Shaping a nanobody against a bacterial dehydratase

The target is a 3-hydroxyacyl-ACP dehydratase from Bacteroidota: MLKFIPQRYPVVMIDTLIDCNEKETRTSLTIEPDNMFSENGIFTEAGLMENIAQTAASKVGYECMLLNKPVPPGFIGAVKNLQVFQFPKVGDTINTRISIENEVFGITLISGSVFLNGQEIASAEMKIVLNGTTL

The starting binder is a nanobody: QVQLVESGGGLVQAGGSLRLSCVVSGSTISKHVAGWYRQAPGKQRELVAAILAGGSTHYVDSVKGRFTISKDNAKKTVYLQMNSLKPEDTADYFCNLLIDVYYGLQVWGQGTQVTVSS

Predicted starting complex, target first:
């Protein structure tokens, strides 16, 4: 089994950190033709999950930049209540918003929503645990 | 290769103003978080201000109301307008670009010195 960890370059599923405050983080991604999570021109469920997870990770990266601290490695825990209402296509730009529901001892509980043209196309809940550290 | 070059530092009397510029080459800046940091001799480098791709800004409390971060995406330039300068603002000022938010990859400039005399 190949190891797919965040330190590997080719698996980035966010283009832009649009906004980030204590309650909400927003990103965008334009789905390129060579995107690894696209099949037959359609961005997959795995791509949407990864996009949401990386939006949460981008909050961590931004906060570490503000504090002048190195970014610790992170991983995604269990995904709950994933719903996909519409799959985006290659060429689409999706906007992803995450909201922090709770933070306890290095565990962050997140709700995430993905939008295409202002319409919610997917939602999920997840936990993110930063490996070996708290922020 | 991404490079950041700061300019606009110098000696200024307390109460005066300076405008720092940071010209970015080898990348766009529109999609990245940009920031200004400062470091006085013997002190830790500290955040001064940051600006996100969406235009929202963040400032350390000691500079709120006096400093303004801004950018010009077409010129690939990040600015720090510093007004009502105080001797405690004396430091080496560094531009920063967070080019990969997921991996936390940052690029730093070489710095520009600001000295505020009383």
């Amino acid at each position: 089994m190949l190891k797919f960890i965040p330190q590997r370059y080719p698996v980035v599923m966010i283009d832009t950190l649009i906004d980030c405050n204590e309650k909400e983080t927003r990103t965008s991604l334009t789905i390129e033709p060579d995107n690894m999570f696209s099949e037959n021109g359609i961005f997959t469920e795995a791509g949407l999950m990864e996009n949401i997870a990386q939006t949460a990770a981008s909050k961590v990266g931004y906060e570490c930049m503000l504090l002048n601290k190195p970014v610790p490695p992170g991983f995604i825990g269990a995904v709950k209540n994933l719903q996909v209402f519409q799959f985006p296509k290659v060429g689409d730009t999706i906007n992803t918003r995450i909201s922090i529901e709770n933070e306890v001892f290095g565990i962050t509980l997140i709700s995430g929503s993905v939008f295409l043209n202002g319409q919610e196309i997917a939602s999920a809940e997840m936990k993110i645990v930063l490996n070996g550290t708290t922020l | 290769q991404v490079q950041l070059v700061e300019s606009g530092g110098g000696l200024v009397q307390a109460g005066g103003s300076l405008r720092l510029s940071c010209v970015v080459s080898g990348s766009t800046i529109s999609k990245h978080v940009a920031g200004w940091y400062r470091q006085a001799p013997g002190k830790q480098r500290e955040l001064v201000a940051a600006i996100l791709a969406g235009g929202s800004t963040h400032y350390v409390d000691s500079v709120k109301g006096r400093f303004t971060i801004s950018k010009d995406n077409a010129k690939k330039t990040v600015y720090l307008q510093m007004n009502s300068l105080k001797p405690e603002d004396t430091a080496d000022y560094f531009c920063n670009l967070l080019i990969d938010v997921y991996y936390g990859l940052q690029v730093w400039g070489q710095g520009t010195q600001v000295t505020v005399s009383s």

The site spans a target strand from T16 to C20, a helical face from Q54 to L66, and neighbouring loops. Numbering runs sequentially along each chain, with no antibody scheme. All structures and binding effects here are computed, not measured.

If A53M were made in the binder's CDR2, would binding suffer? Yes, it is predicted to suffer badly. A53 lightly brushes target T16, L17 and I18, and with methionine the complex cannot be modelled reliably. There is probably little room against this strand, and we keep the starting design.

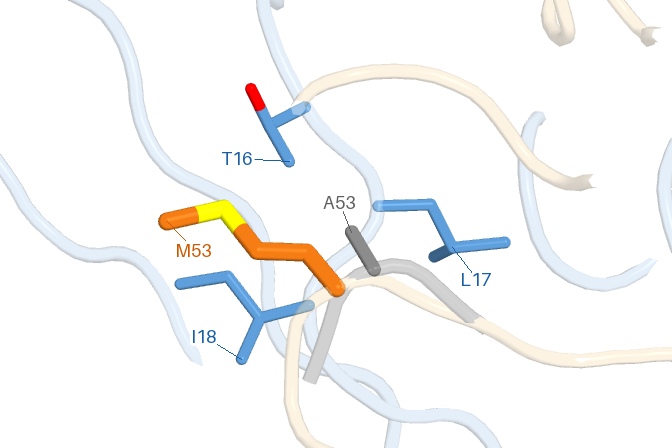
A53M beside target T16, L17 and I18, with the old side chain gray, the new one orange and target residues blue. The close-ups each come from a single predicted structure, whose polar contacts are dashed; only those that persist from model to model count as bonds in the text.

What happens to binding if we go with G54S, next door? It is predicted to improve. Glycine offers only a backbone hydrogen bond to target I18. Serine keeps it, adds hydrogen bonds to the I18 backbone and to D19, and rests against both residues. A small hydroxyl seems well suited to this polar strand edge, and this becomes the best design so far.

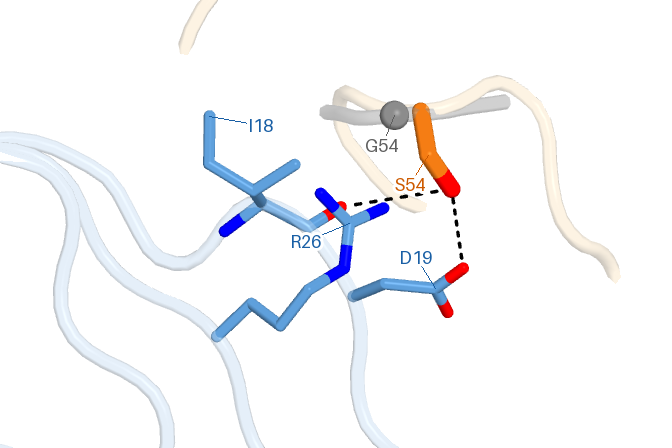
G54S with target I18, D19 and R26.

Is Y102T, in CDR3, likely to gain or lose affinity? Likely neither. Tyrosine lies against target Q54 and A57, which threonine only grazes. Binder Y103 also loses target Y9 and V12, while framework Y37 picks up target N68. The ring at 102 appears dispensable, but with no gain we keep it.

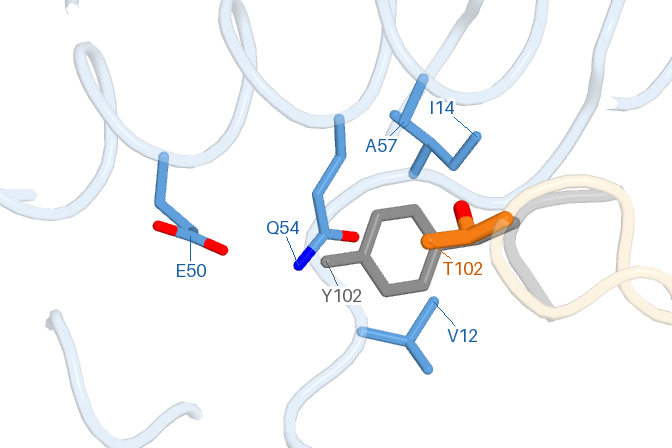
Y102T with target V12, I14, E50, Q54 and A57.

Would binding suffer with K31L/Y102K/Y103K? Yes, severely, by prediction. In CDR1, leucine meets target T16 just as lysine does. In CDR3, however, K102 gives up target Q54 and A57, and K103 lets go of Y9 and V12. Trading both rings for charges beside a partly nonpolar surface is a plausible cause, though untested alone. We discard the set.

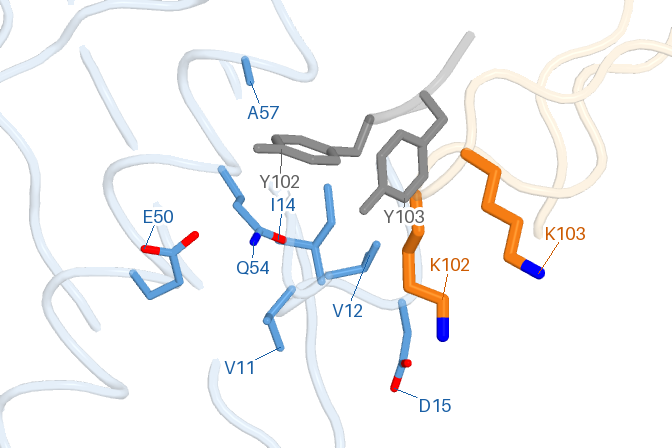
Y102K and Y103K near target V12, I14, Q54 and A57.

What happens if we go with A34M/L52I/D100L? Predicted binding gets much weaker. Position 34 in CDR1 stays off the target. In CDR2, I52 keeps leucine's contacts with target L17, D19, C20 and Y62 and adds I18. In CDR3, L100 reaches target I5 and Y9, where aspartate holds nothing steadily. These contacts do not explain the loss, and the set is dropped.

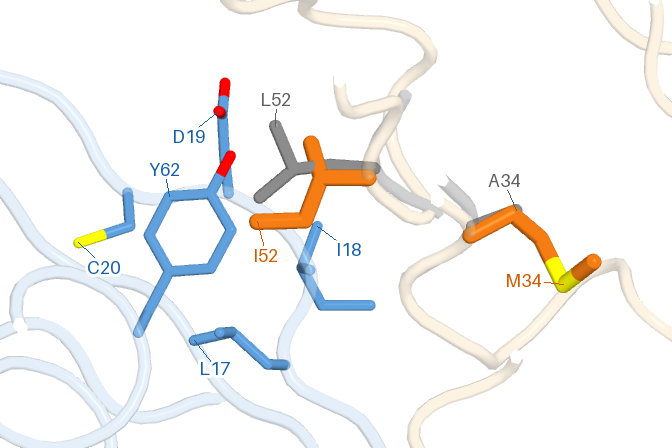
L52I and A34M, with target L17, I18, D19, C20 and Y62.

Should we expect K31I/S54H/L105F to gain or lose affinity? To lose a great deal, and no dependable binding arrangement emerges. Beforehand, K31 touches target T16, S54 bonds to I18 and D19, and L105 in CDR3 has no lasting contact. Histidine may be too bulky for serine's place, but we cannot separate it from its companions. None is kept.

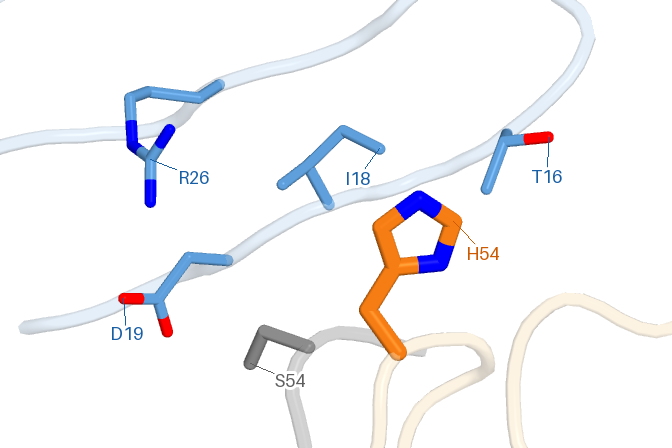
S54H with target T16, I18, D19 and R26.

If A53L/S54P/L98I were made, would binding suffer? Yes, the predicted loss is large, again without a trustworthy structure. Leucine enlarges position 53 beside target I18, proline removes both the backbone NH and the hydroxyl at 54, and isoleucine reshapes a CDR3 contact with target M65. Any could contribute, and we leave them behind.

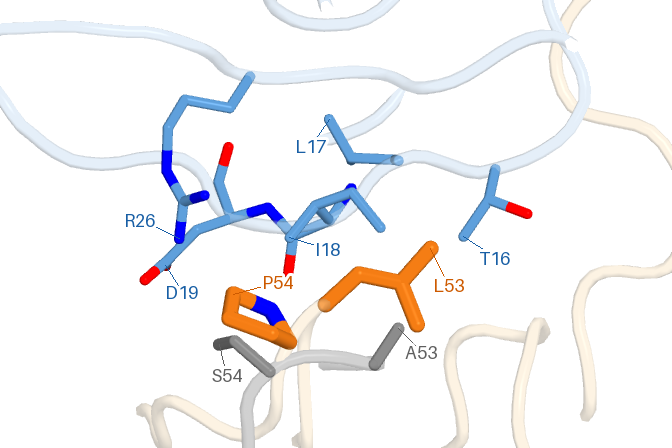
S54P and A53L laid onto the earlier design's pose, with target T16 through D19 and R26.

What does K31R do to binding? Nothing really; the prediction is roughly unchanged. Arginine keeps the contact with target T16 and adds a hydrogen bond to the D15 backbone, while binder Y103 loses target Y9. An extra hydrogen bond need not pay, perhaps because water can satisfy the same groups. Lysine stays.

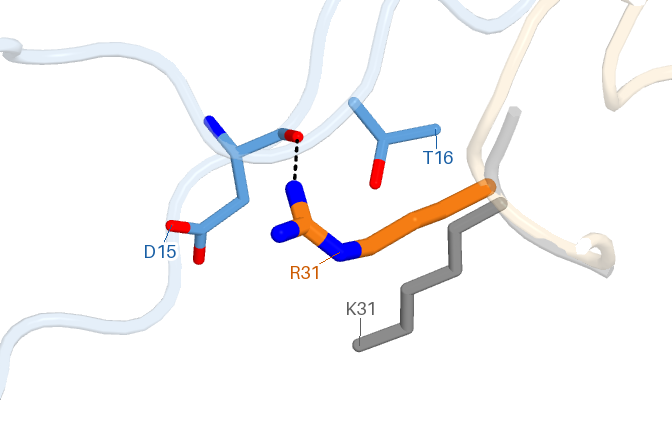
K31R with target D15 and T16.

Is L52I by itself likely to gain or lose affinity? It probably holds. Isoleucine retains target D19, C20 and Y62 but loses L17. Elsewhere, binder V101 gains target Y62 and Y103 loses Y9. Either aliphatic shape seems to fit this spot between strand and helix, so leucine remains.

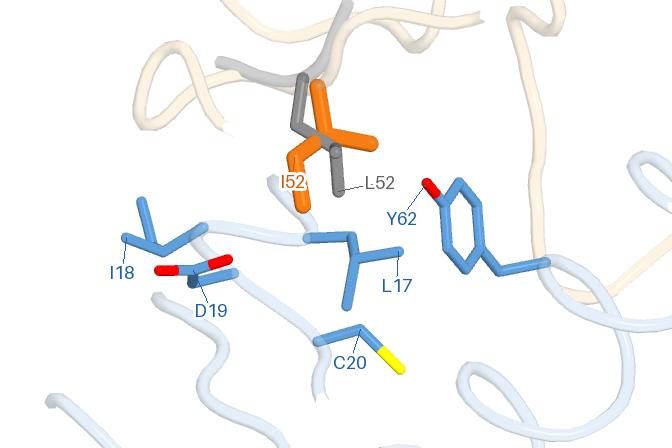
L52I with target L17 through C20 and Y62.

Would N96R/D100F/Y102W, all in CDR3, hurt binding? No, predicted binding actually improves. Asparagine only skims target M65, whereas R96 hydrogen-bonds to N68. F100 replaces an unengaged charge with a ring against target V12, and W102 takes over tyrosine's seat on Q54 and A57. Binder V101 adds target G61 and Y62, and Y37 adds N68, although Y103 leaves V12. Greater nonpolar coverage and the new hydrogen bond may both help, but the credit belongs to the group. With G54S retained, this is now the best design so far.

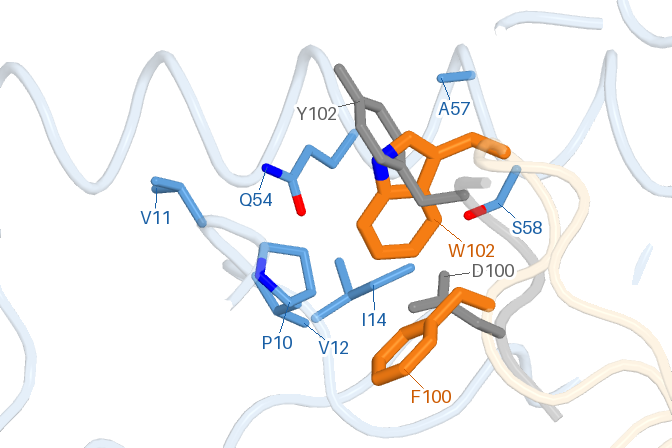
Y102W and D100F with target P10, V12, I14, Q54, A57 and S58.

What happens to binding with L52D/S56K/V101G? It is predicted to fall sharply, leaving no credible model of the complex. L52D puts a negative charge beside target D19, S56K removes a CDR2 hydroxyl bonded to that same aspartate, and V101G strips away the side chain touching L17, S58, G61 and Y62. Each looks costly, and none goes forward.

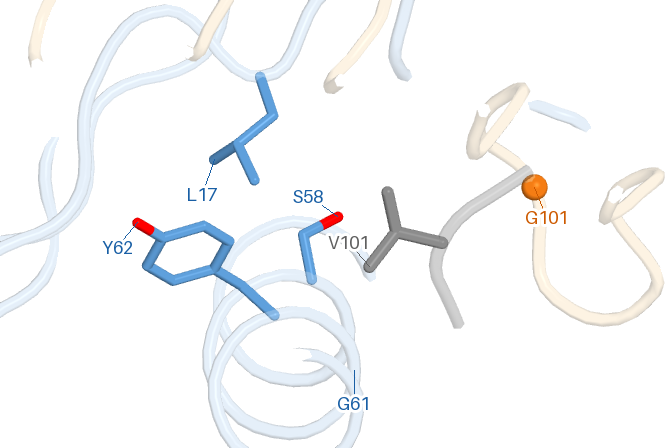
V101G laid onto the earlier design's pose, with target L17, S58, G61 and Y62.

Is L52I/S54Y/V101A likely to gain or lose affinity? Likely to lose, and heavily. I52 preserves leucine's contacts, but Y54 merely leans on target I18, without serine's hydrogen bonds. A101 gives up valine's contacts and just brushes V12. Binder K31 also leaves target T16, while R96 gains M65. Since L52I alone is tolerated earlier, suspicion falls on the other two. We set the variant aside.

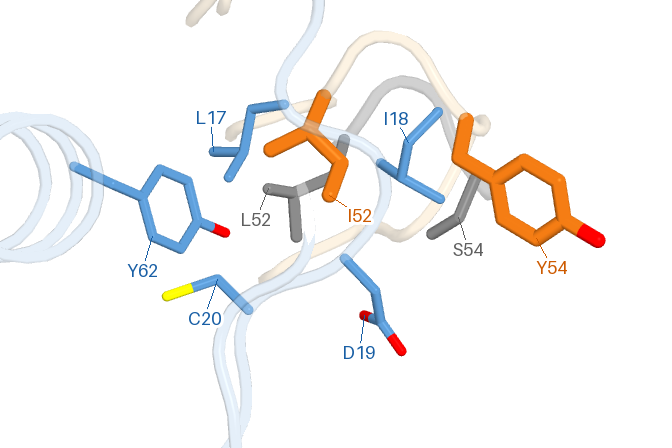
L52I and S54Y with target L17 through C20 and Y62.

If A53D/F100L/V101Q were made, would binding suffer? Yes, greatly, in the prediction. The binder shifts on the target: D53 presses on T16, L100 trades V12 for L17, and Q101 leaves valine's site for V12. Binder S54 loses its bond to D19, and W102 loses target Q54 and A57. Larger, polar side chains at 53 and 101 may be unable to settle where the small nonpolar ones sit. The set is not kept.

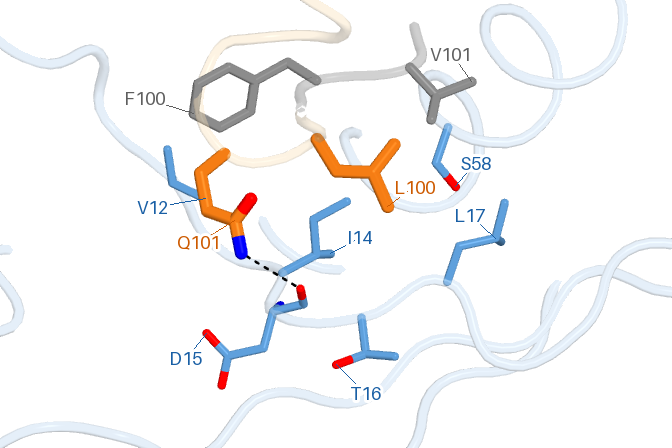
V101Q and F100L, with the old binder laid onto the new pose, near target V12, I14 through L17 and S58.

What if we go with V33L/S54P/L98N? Binding is expected to get much weaker. L33 in CDR1 still meets target Y62 and M65, and N98 still meets M65, now joined by binder R96. But P54 touches I18 with none of serine's hydrogen bonds, S56 loses target D19, and K31 loses T16. A loosened grip on the strand is a reasonable inference, though the other substitutions may share the blame. We discard all three.

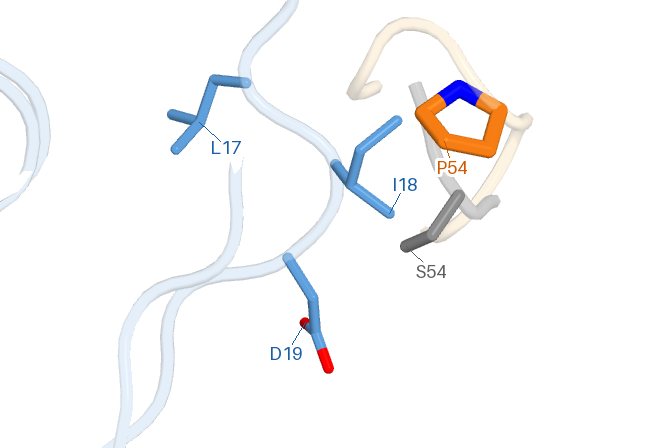
S54P with target L17, I18 and D19.

Is V33Y likely to gain or lose affinity? Likely to lose much of it. Valine nestles against target Y62 and M65, and with tyrosine no convincing complex is found. This substitution stands alone, so the loss belongs to position 33, where the ring probably cannot fit against the helix. Valine stays.

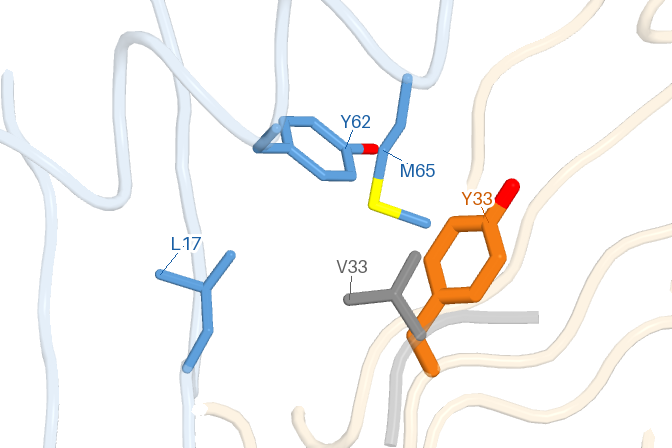
V33Y with target L17, Y62 and M65.

Would A34M by itself make binding suffer? No, it is predicted to hold steady. Alanine and methionine both scarcely reach target M65, so the side chain probably points away from the interface. We keep alanine. Looking back at A34M/L52I/D100L, this leaves D100L or the combination as the suspect, although the background has since changed.

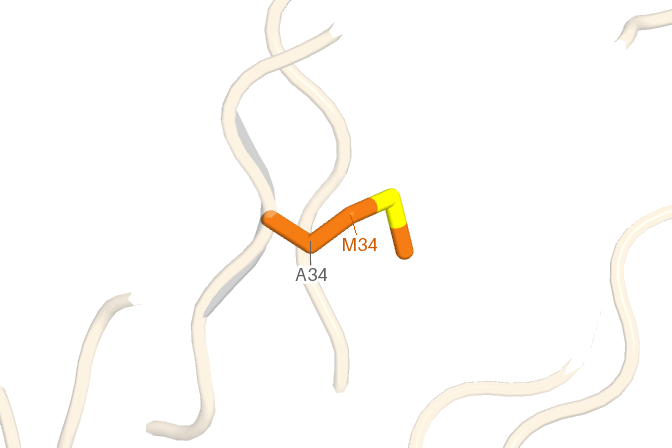
A34M, with no target residue close enough to be drawn.

The best design overall carries G54S/N96R/D100F/Y102W, and is predicted to bind better than the start through a confidently modelled interface: QVQLVESGGGLVQAGGSLRLSCVVSGSTISKHVAGWYRQAPGKQRELVAAILASGSTHYVDSVKGRFTISKDNAKKTVYLQMNSLKPEDTADYFCRLLIFVWYGLQVWGQGTQVTVSS

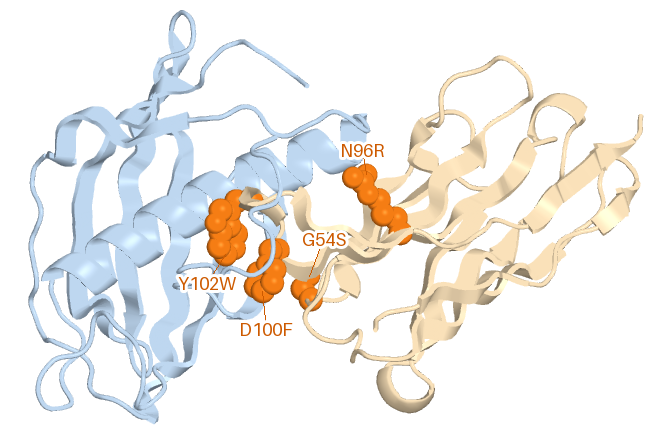
The whole final complex, with the target pale blue, the binder pale orange and side chains that differ from the start as orange spheres.

So what does this target want? Along its strand, the predictions favor a compact CDR2: alanine at 53, leucine or isoleucine at 52, and serines at 54 and 56 bonding to target D19, with S54 also holding the I18 backbone. G54S is the only gain traced to a single substitution.

Along the helix, they favor modest nonpolar side chains: binder V33 on target Y62 and M65, L98 on M65, and V101 between L17 and the helix. Binder Y37, L47 and H58 extend the interface over target M65 and L66. As a group, the predictions also favor R96 reaching target N68, F100 covering V12 and W102 lying on Q54 and A57, though the ring at 102 looks optional. Positions 31 and 34 allow some variation.

The predictions argue most directly against bulk at binder positions 33 and 53. Less certainly, because the substitutions come in groups, they disfavor proline or large rings at 54, a shrunken or polar side chain at 101, a negative charge at 52, and paired lysines at 102 and 103.